How does a small protein hold on to a surface that is both oily and charged? The site considered here, on nucleoside deoxyribosyltransferase, is mostly helical and mixes hydrophobic side chains with arginine, lysine and glutamate. Covering the former is generally favorable, while taking water away from the latter has a cost.

The target sequence is: MKLYVAGPMTGYPRWNFDAFERGASALRSAGFDVVSPAEIDLAEGFDPDAPAELFTREHLIAALRRDFELVLQSDGVALLDGWRHSKGALAERAIARAAGIPARPVALWLADGPTVQEGSNK

The starting design, a 63-residue minibinder, is: QDTLDEAIRTYLNDDLDGLRAIAREARRKGMPAVLQMLVDALIVALEDDNLVEAGLPDPGDPQ

Co-folded model of the target and the binder:
């Protein structure tokens, strides 16, 4: 089962990358496959310690376009704390719901886990 | 993709009327169903965000 991690980045210290890392690590330890936009951003050269004004509006649009496709390719969306105040996470949750893809807080994914009774993983 | 980029830009500008106009145009032109669904989802996301911004009955989240 592949989960996309959604949560706030803009306005958080280090773009909230520590929370994305902790969420992805916990979900992987529980047996999920994880797609994290923070990991993809790092792999593409994003520096969360750089001044925030270096991140342009066009960078944001391109990132959201990429991320919406990743949501549509996922089996679920795992929501980090603070997602209700993130324009990106709100959009990703709305897209998931429109596509019939479950979107739940990380804690609920961990509670149910892919190993509970069914043990199935796509 | 000009339409999806314009929709994202409009969403980031908090322009709900602009998003609704994009959605109507996409339906009128018979654009791909996935694109129409994405624009409609952005409308829903912005409507949810606007409820918090409008100061409607205190939500359960931290302010």
């Amino acid at each position: 089962m592949k989960l996309y991690v959604a949560g706030p980045m803009t306005g958080y210290p280090r773009w909230n990358f520590d929370a994305f890392e902790r969420g992805a690590s916990a979900l992987r330890s529980a047996g999920f496959d994880v797609v994290s936009p923070a990991e993809i951003d790092l792999a593409e050269g994003f520096d969360p310690d750089a001044p925030a004004e270096l991140f342009t509006r066009e960078h944001l649009i391109a990132a959201l376009r990429r991320d919406f496709e990743l949501v549509l390719q996922s089996d679920g969306v795992a929501l980090l704390d603070g997602w209700r105040h993130s324009k990106g996470a709100l959009a990703e949750r709305a897209i998931a719901r429109a596509a019939g893809i479950p979107a739940r807080p990380v804690a609920l994914w961990l509670a149910d886990g892919p190993t509970v009774q069914e043990g199935s993983n796509k | 993709q000009d339409t999806l980029d314009e929709a994202i830009r409009t969403y980031l500008n908090d322009d709900l009327d602009g998003l609704r106009a994009i959605a109507r145009e996409a339906r009128r032109k018979g654009m791909p169903a996935v694109l129409q669904m994405l624009v409609d989802a952005l409308i829903v996301a912005l409507e949810d965000d606007n409820l918090v911004e409008a100061g409607l009955p205190d939500p359960g989240d931290p302010q």

Every structure and binding outcome here is predicted by computation rather than measured. Each variant mutates the binder and is compared with the reference, the best design so far.

## Position 41

Problem: What does Ala41Ile, a larger side chain in helix 3, do to the design?

Solution: It comes out far behind in the prediction and is dropped. Ile41 keeps alanine's contacts with target Ala94 and Ile95 and reaches target Ala98, which binder Met37 stops touching. The helices probably sit too close here to accommodate a branched side chain comfortably.

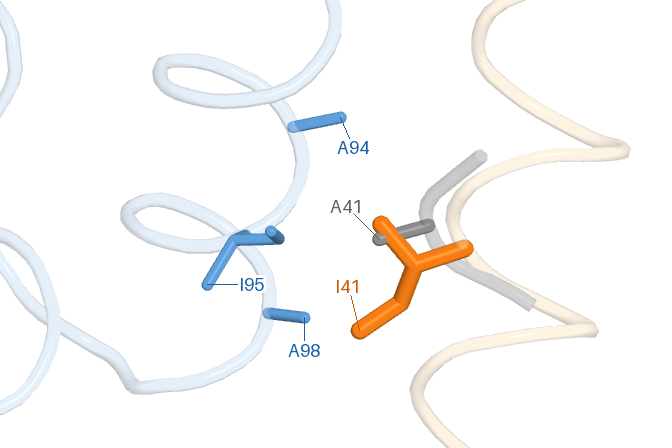
Ala41Ile beside target Ala94, Ile95 and Ala98, with the old side chain gray, the new one orange and target residues blue. The close-ups each come from a single predicted structure, whose polar contacts are dashed; the description keeps to bonds found in a majority of the models.

## Positions 60 and 62

Problem: How do Gly60Asp and Pro62Asp fare in the C-terminal tail?

Solution: The pair is predicted to be neutral, so the reference stands. Neither position holds a lasting target contact before or after, and the added charges find no stable partner.

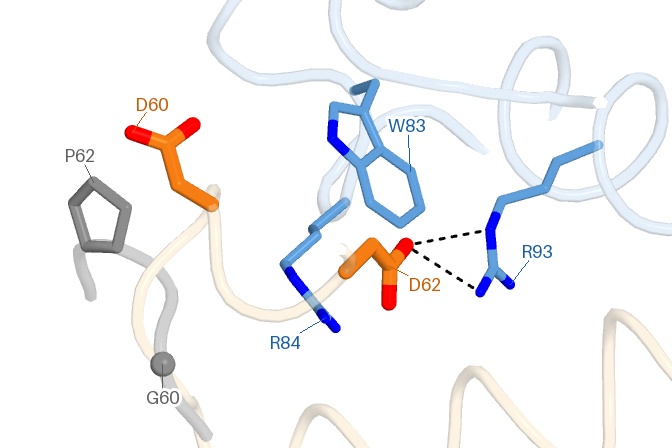
Gly60Asp and Pro62Asp with target Trp83, Arg84 and Arg93, the old binder overlaid on the new pose.

## Lysine at 44

Problem: What follows when Val44Lys puts a positive charge on helix 3?

Solution: The variant is about level by the score and is not kept. Neither side chain steadily touches the target. Elsewhere, binder Asp58 gains a salt bridge to target Arg84, with no evident net benefit.

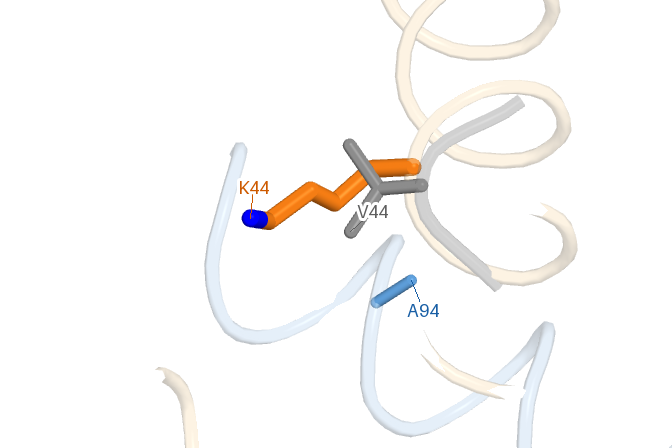
Val44Lys beside target Ala94.

## Phenylalanine at 44

Problem: And an aromatic ring in the same place, Val44Phe?

Solution: The prediction hardly moves, and valine stays. Phenylalanine also makes no persistent target contact, so its extra hydrophobic surface apparently goes unused.

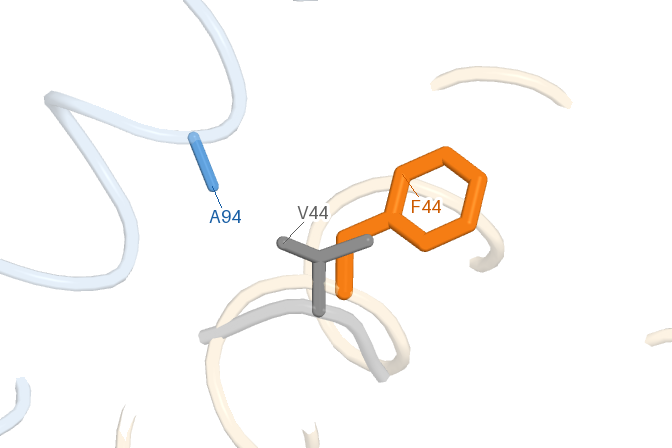
Val44Phe beside target Ala94.

## Positions 11 and 12

Problem: What happens when helix 1 takes Tyr11Glu and Leu12Tyr together?

Solution: The variant is far inferior by the score and is discarded. In the reference, Tyr11 lies against target Lys87 and Ala91, with backbone-involving hydrogen bonds to Lys87, while Leu12 meets target Leu60 and Leu64. The variant cannot be placed reliably on the target. Charge at 11 or bulk at 12 could each spoil the fit.

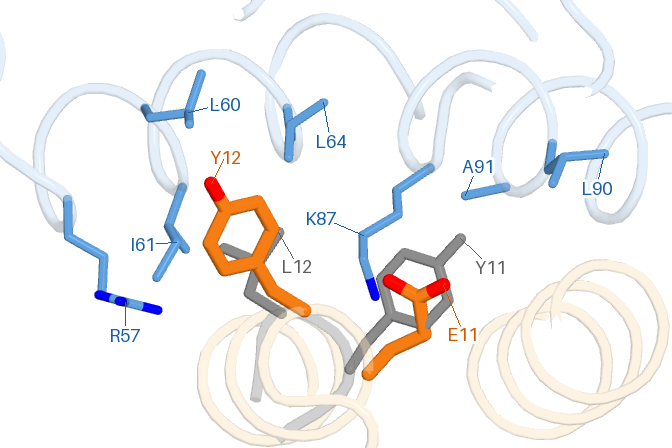
Tyr11Glu and Leu12Tyr with target residues including Leu60, Leu64, Lys87 and Ala91.

## Positions 8 and 61

Problem: Where does Ile8Tyr in helix 1, combined with Asp61Gln in the tail, rank?

Solution: It comes out behind in the prediction, and the reference holds. Ile8 nestles among target Ile61, Leu64, Arg65 and Phe68. Tyrosine loses Phe68, which also trades binder Leu42 for Leu38. Position 61 has no steady contact either way, making the large, polar-tipped ring the likelier cause, though it is not tested alone.

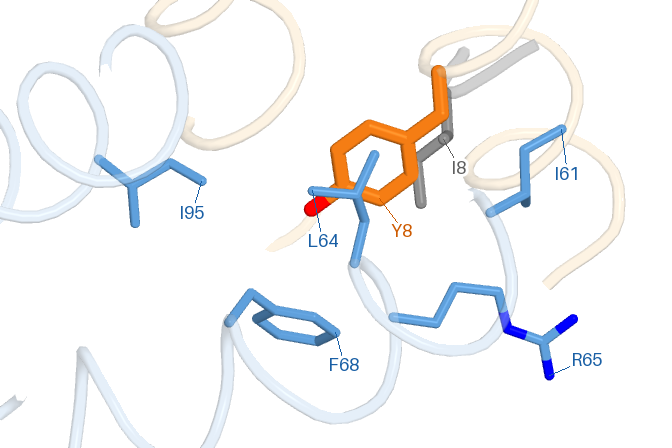
Ile8Tyr among target Ile61, Leu64, Arg65, Phe68 and Ile95.

## Positions 11 and 41

Problem: What if Tyr11Glu in helix 1 is paired with Ala41Leu in helix 3?

Solution: This is predicted to diminish binding greatly, and neither is kept. No dependable binding arrangement replaces the one with Tyr11 against target Lys87 and Ala91 and Ala41 against target Ala94 and Ile95. Both Glu11 variants fare badly, but crowding at 41 is also plausible.

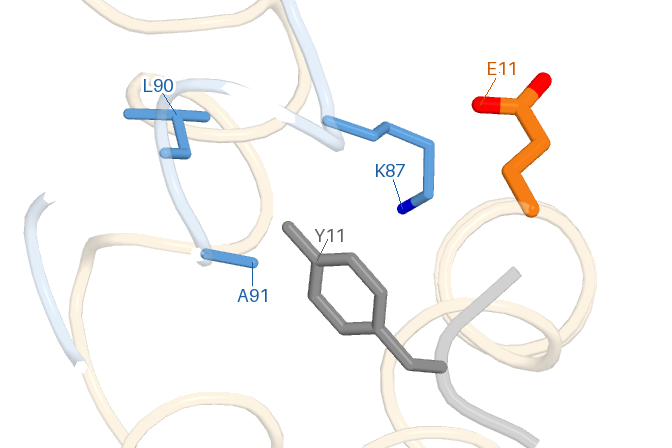
Tyr11Glu with target Lys87, Leu90 and Ala91, the variant overlaid on the earlier design's pose.

## Position 59

Problem: What is the effect of Pro59Gln in the tail?

Solution: It is predicted to be neutral, and proline remains. Glutamine allows a freer backbone and offers a polar amide, but neither residue engages the target consistently.

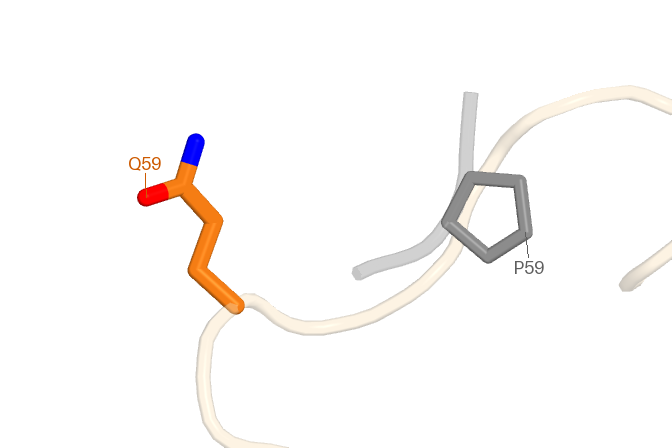
Pro59Gln, the old binder overlaid on the new pose, with no target residue near enough to draw.

## Positions 59 and 60

Problem: How does the tail respond to the aromatic pair Pro59Trp and Gly60Tyr?

Solution: The variant roughly ties by the score and is set aside. Neither original residue has a steady target contact; Trp59 gains none, and Tyr60 only grazes target Arg93. The rings seem to bury too little to matter.

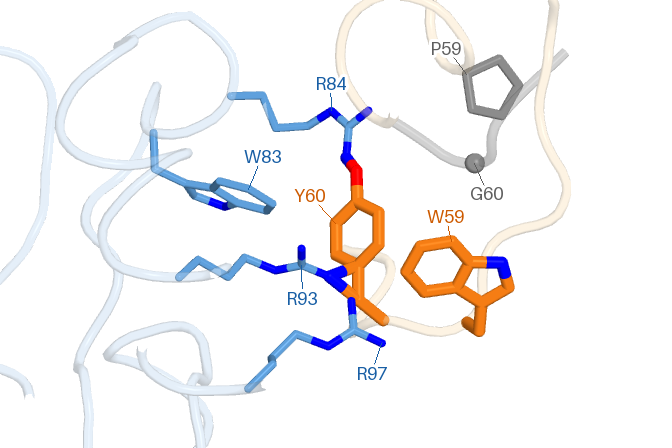
Pro59Trp and Gly60Tyr with target Trp83, Arg84, Arg93 and Arg97, the old binder overlaid on the new pose.

## Position 14

Problem: What does Asp14Gly do in the loop after helix 1?

Solution: It is predicted to boost binding and becomes the reference. Yet Asp14's salt bridge to target Lys87 disappears, as does a backbone hydrogen bond from binder Tyr11 to that lysine. The contacts do not explain the gain; perhaps glycine's backbone freedom suits the turn.

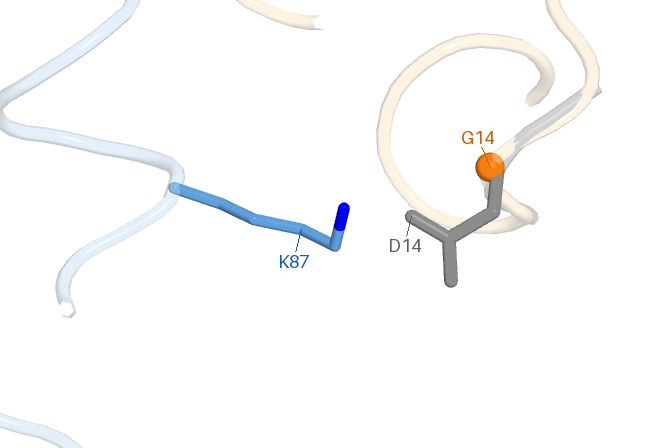
Asp14Gly beside target Lys87.

## Positions 6 and 46

Problem: With Gly14 in place, how do Glu6Arg in helix 1 and Leu46Gln in helix 3 fare?

Solution: The pair comes out ahead in the prediction, and both are carried forward. Leu46 only brushes target Lys87, whereas Gln46 hydrogen-bonds to it, and binder Tyr11 regains its backbone bond there. Position 6 has no steady target contact either way, although reversing its charge could affect the binder itself. Neither mutation can be credited alone.

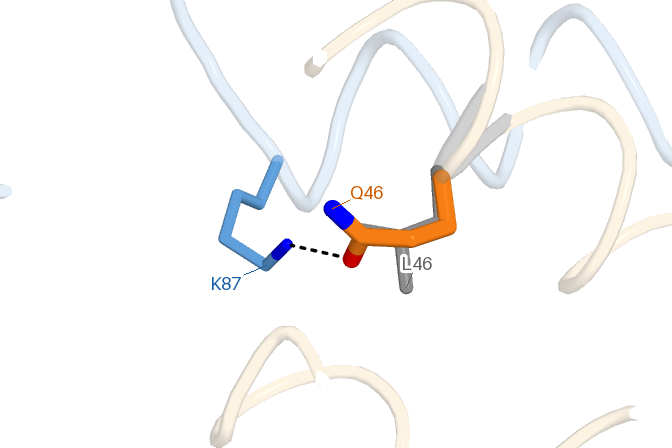
Leu46Gln beside target Lys87.

## Positions 58 and 62

Problem: What comes of Asp58Glu and Pro62Asp in the tail?

Solution: Predicted binding is essentially unchanged, so neither is adopted. Asp58 in this reference forms a salt bridge with target Arg84; the longer glutamate preserves it and adds packing on that arginine. Position 62 still has no regular partner.

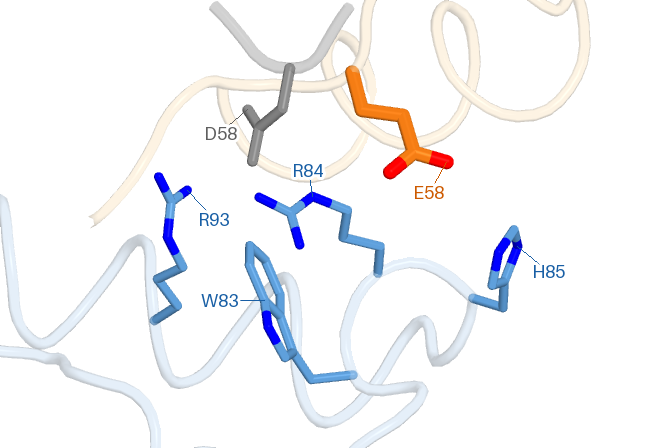
Asp58Glu with target Trp83, Arg84, His85 and Arg93.

## Position 38

Problem: Does moving a side-chain branch in helix 3, through Leu38Ile, matter?

Solution: The mutation is predicted to be neutral, and leucine stays. Residue 38 switches from target Ile95 to Leu72, binder Met37 gains target Ala99, and binder Asp5 stops touching target Ile61. These exchanges may roughly cancel.

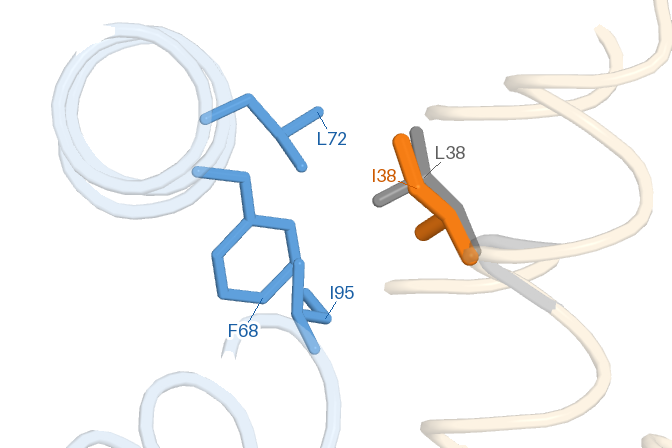
Leu38Ile among target Phe68, Leu72 and Ile95.

## Position 2

Problem: What happens when Asp2Asn removes a charge near the N-terminus?

Solution: The two designs are about even by the score, leaving the reference in place. Asp2 has a salt bridge to target Arg65, while asparagine holds no steady contact. An ion pair at a chain end may be worth little when water competes for both charges.

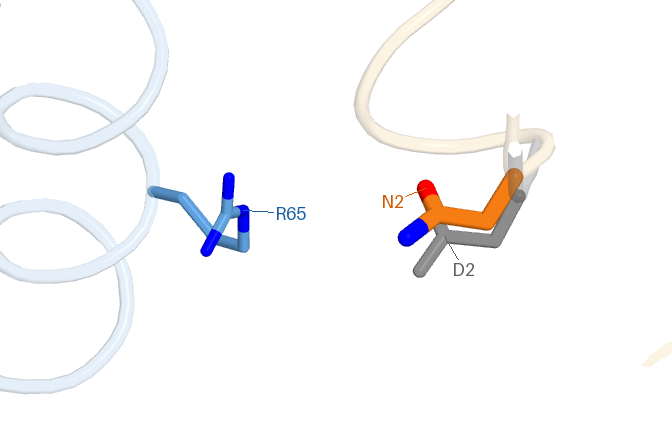
Asp2Asn beside target Arg65.

## Isoleucine at 58

Problem: How does Asp58Ile, exchanging acid for hydrocarbon in the tail, compare?

Solution: It is superior by the score and becomes the reference. Residue 58 gives up its salt bridge with target Arg84 and rests against target Trp83. Binder Asp61 also meets Trp83, while binder Val52 and Gln63 reach Arg84. Nonpolar contact with the indole ring plausibly helps settle the tail along this target loop, as neither acid at 58 seems to do.

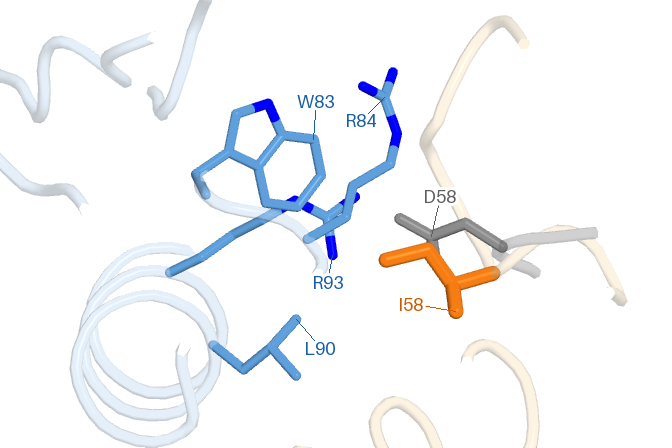
Asp58Ile with target Trp83, Arg84, Leu90 and Arg93.

## Asparagine at 46

Problem: What does Gln46Asn, a shorter amide in helix 3, change?

Solution: It draws about level in the prediction and is not retained. Asparagine loses the hydrogen bond to target Lys87, presumably for lack of reach, and binder Tyr11's backbone bond to Lys87 goes too. Neither loss appears costly.

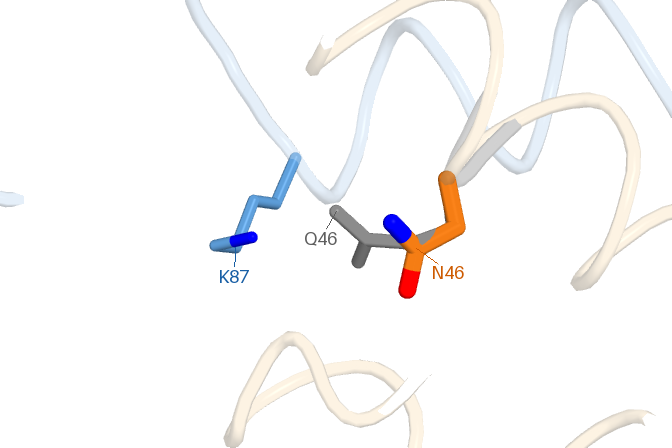
Gln46Asn beside target Lys87.

## Alanine at 46

Problem: And if Gln46Ala removes the amide altogether?

Solution: This too is predicted to be neutral, and glutamine stays. The same hydrogen bonds vanish, along with binder Gln63's contact with target Arg84. The earlier gain from Glu6Arg with Leu46Gln may therefore owe more to losing leucine, or to Arg6, than to glutamine's hydrogen bond.

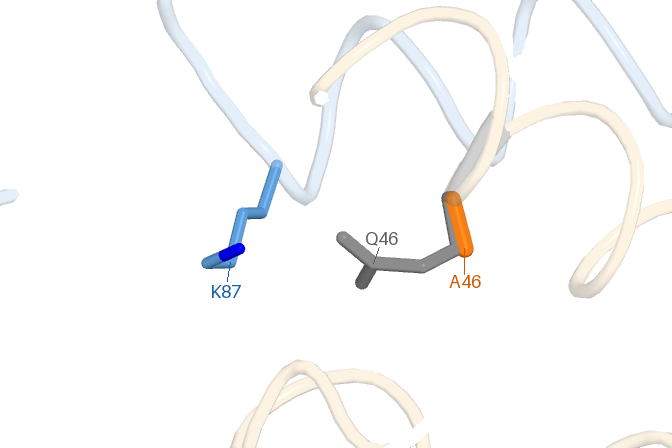
Gln46Ala beside target Lys87.

## Leucine at 8

Problem: How does helix 1 take Ile8Leu?

Solution: By the score there is little difference, so isoleucine remains. Leucine keeps target Ile61, Leu64 and Phe68 but loses Arg65, and binder Asp5 no longer touches Ile61. Unlike tyrosine, it is aliphatic and still meets Phe68, which may be why it is tolerated.

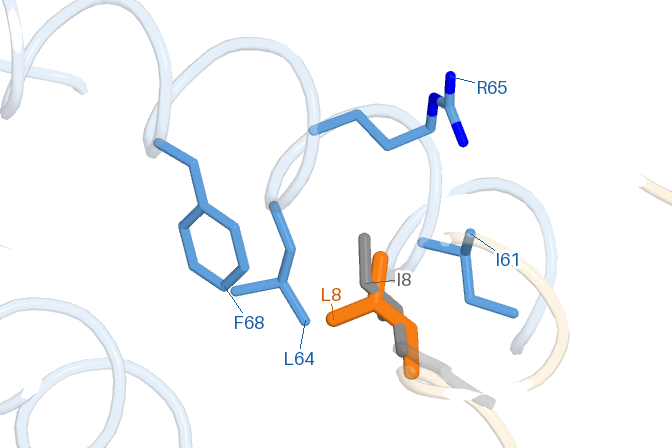
Ile8Leu among target Ile61, Leu64, Arg65 and Phe68.

## What the target wants

The best design carries Glu6Arg, Asp14Gly, Leu46Gln and Asp58Ile. It comes out far ahead of the start in the prediction, with a confidently modelled interface.

Its sequence is: QDTLDRAIRTYLNGDLDGLRAIAREARRKGMPAVLQMLVDALIVAQEDDNLVEAGLPIPGDPQ

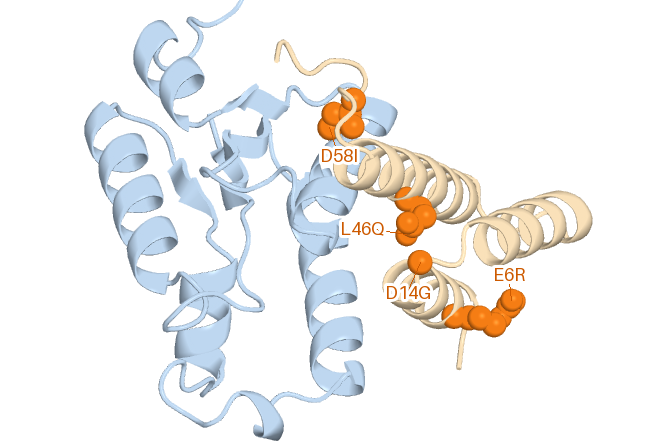
The whole final complex, with the target pale blue, the binder pale orange and side chains that differ from the start as orange spheres.

The predictions favor a hydrophobic face built from two binder helices. On helix 1, isoleucine or leucine at 8 meets target Ile61, Leu64 and Phe68, Tyr11 covers target Lys87 and Ala91, and Leu12 covers target Leu60 and Leu64. On helix 3, Met37, leucine or isoleucine at 38, Leu42 and Ala45 extend that face, with a small alanine at 41 against target Ala94 and Ile95.

Around this core, they favor glycine at binder position 14, a hydrophobic residue at 58 against target Trp83, and Arg6 together with glutamine, asparagine or alanine at 46. The salt bridges from binder positions 2, 14 and 58 appear dispensable, and the acids and rings tried at 59, 60 and 62 bring no evident gain. The clearest thing to avoid is bulk at 41. On the less certain evidence of paired mutations, the predictions also disfavor tyrosine at 8 or 12 and glutamate at 11.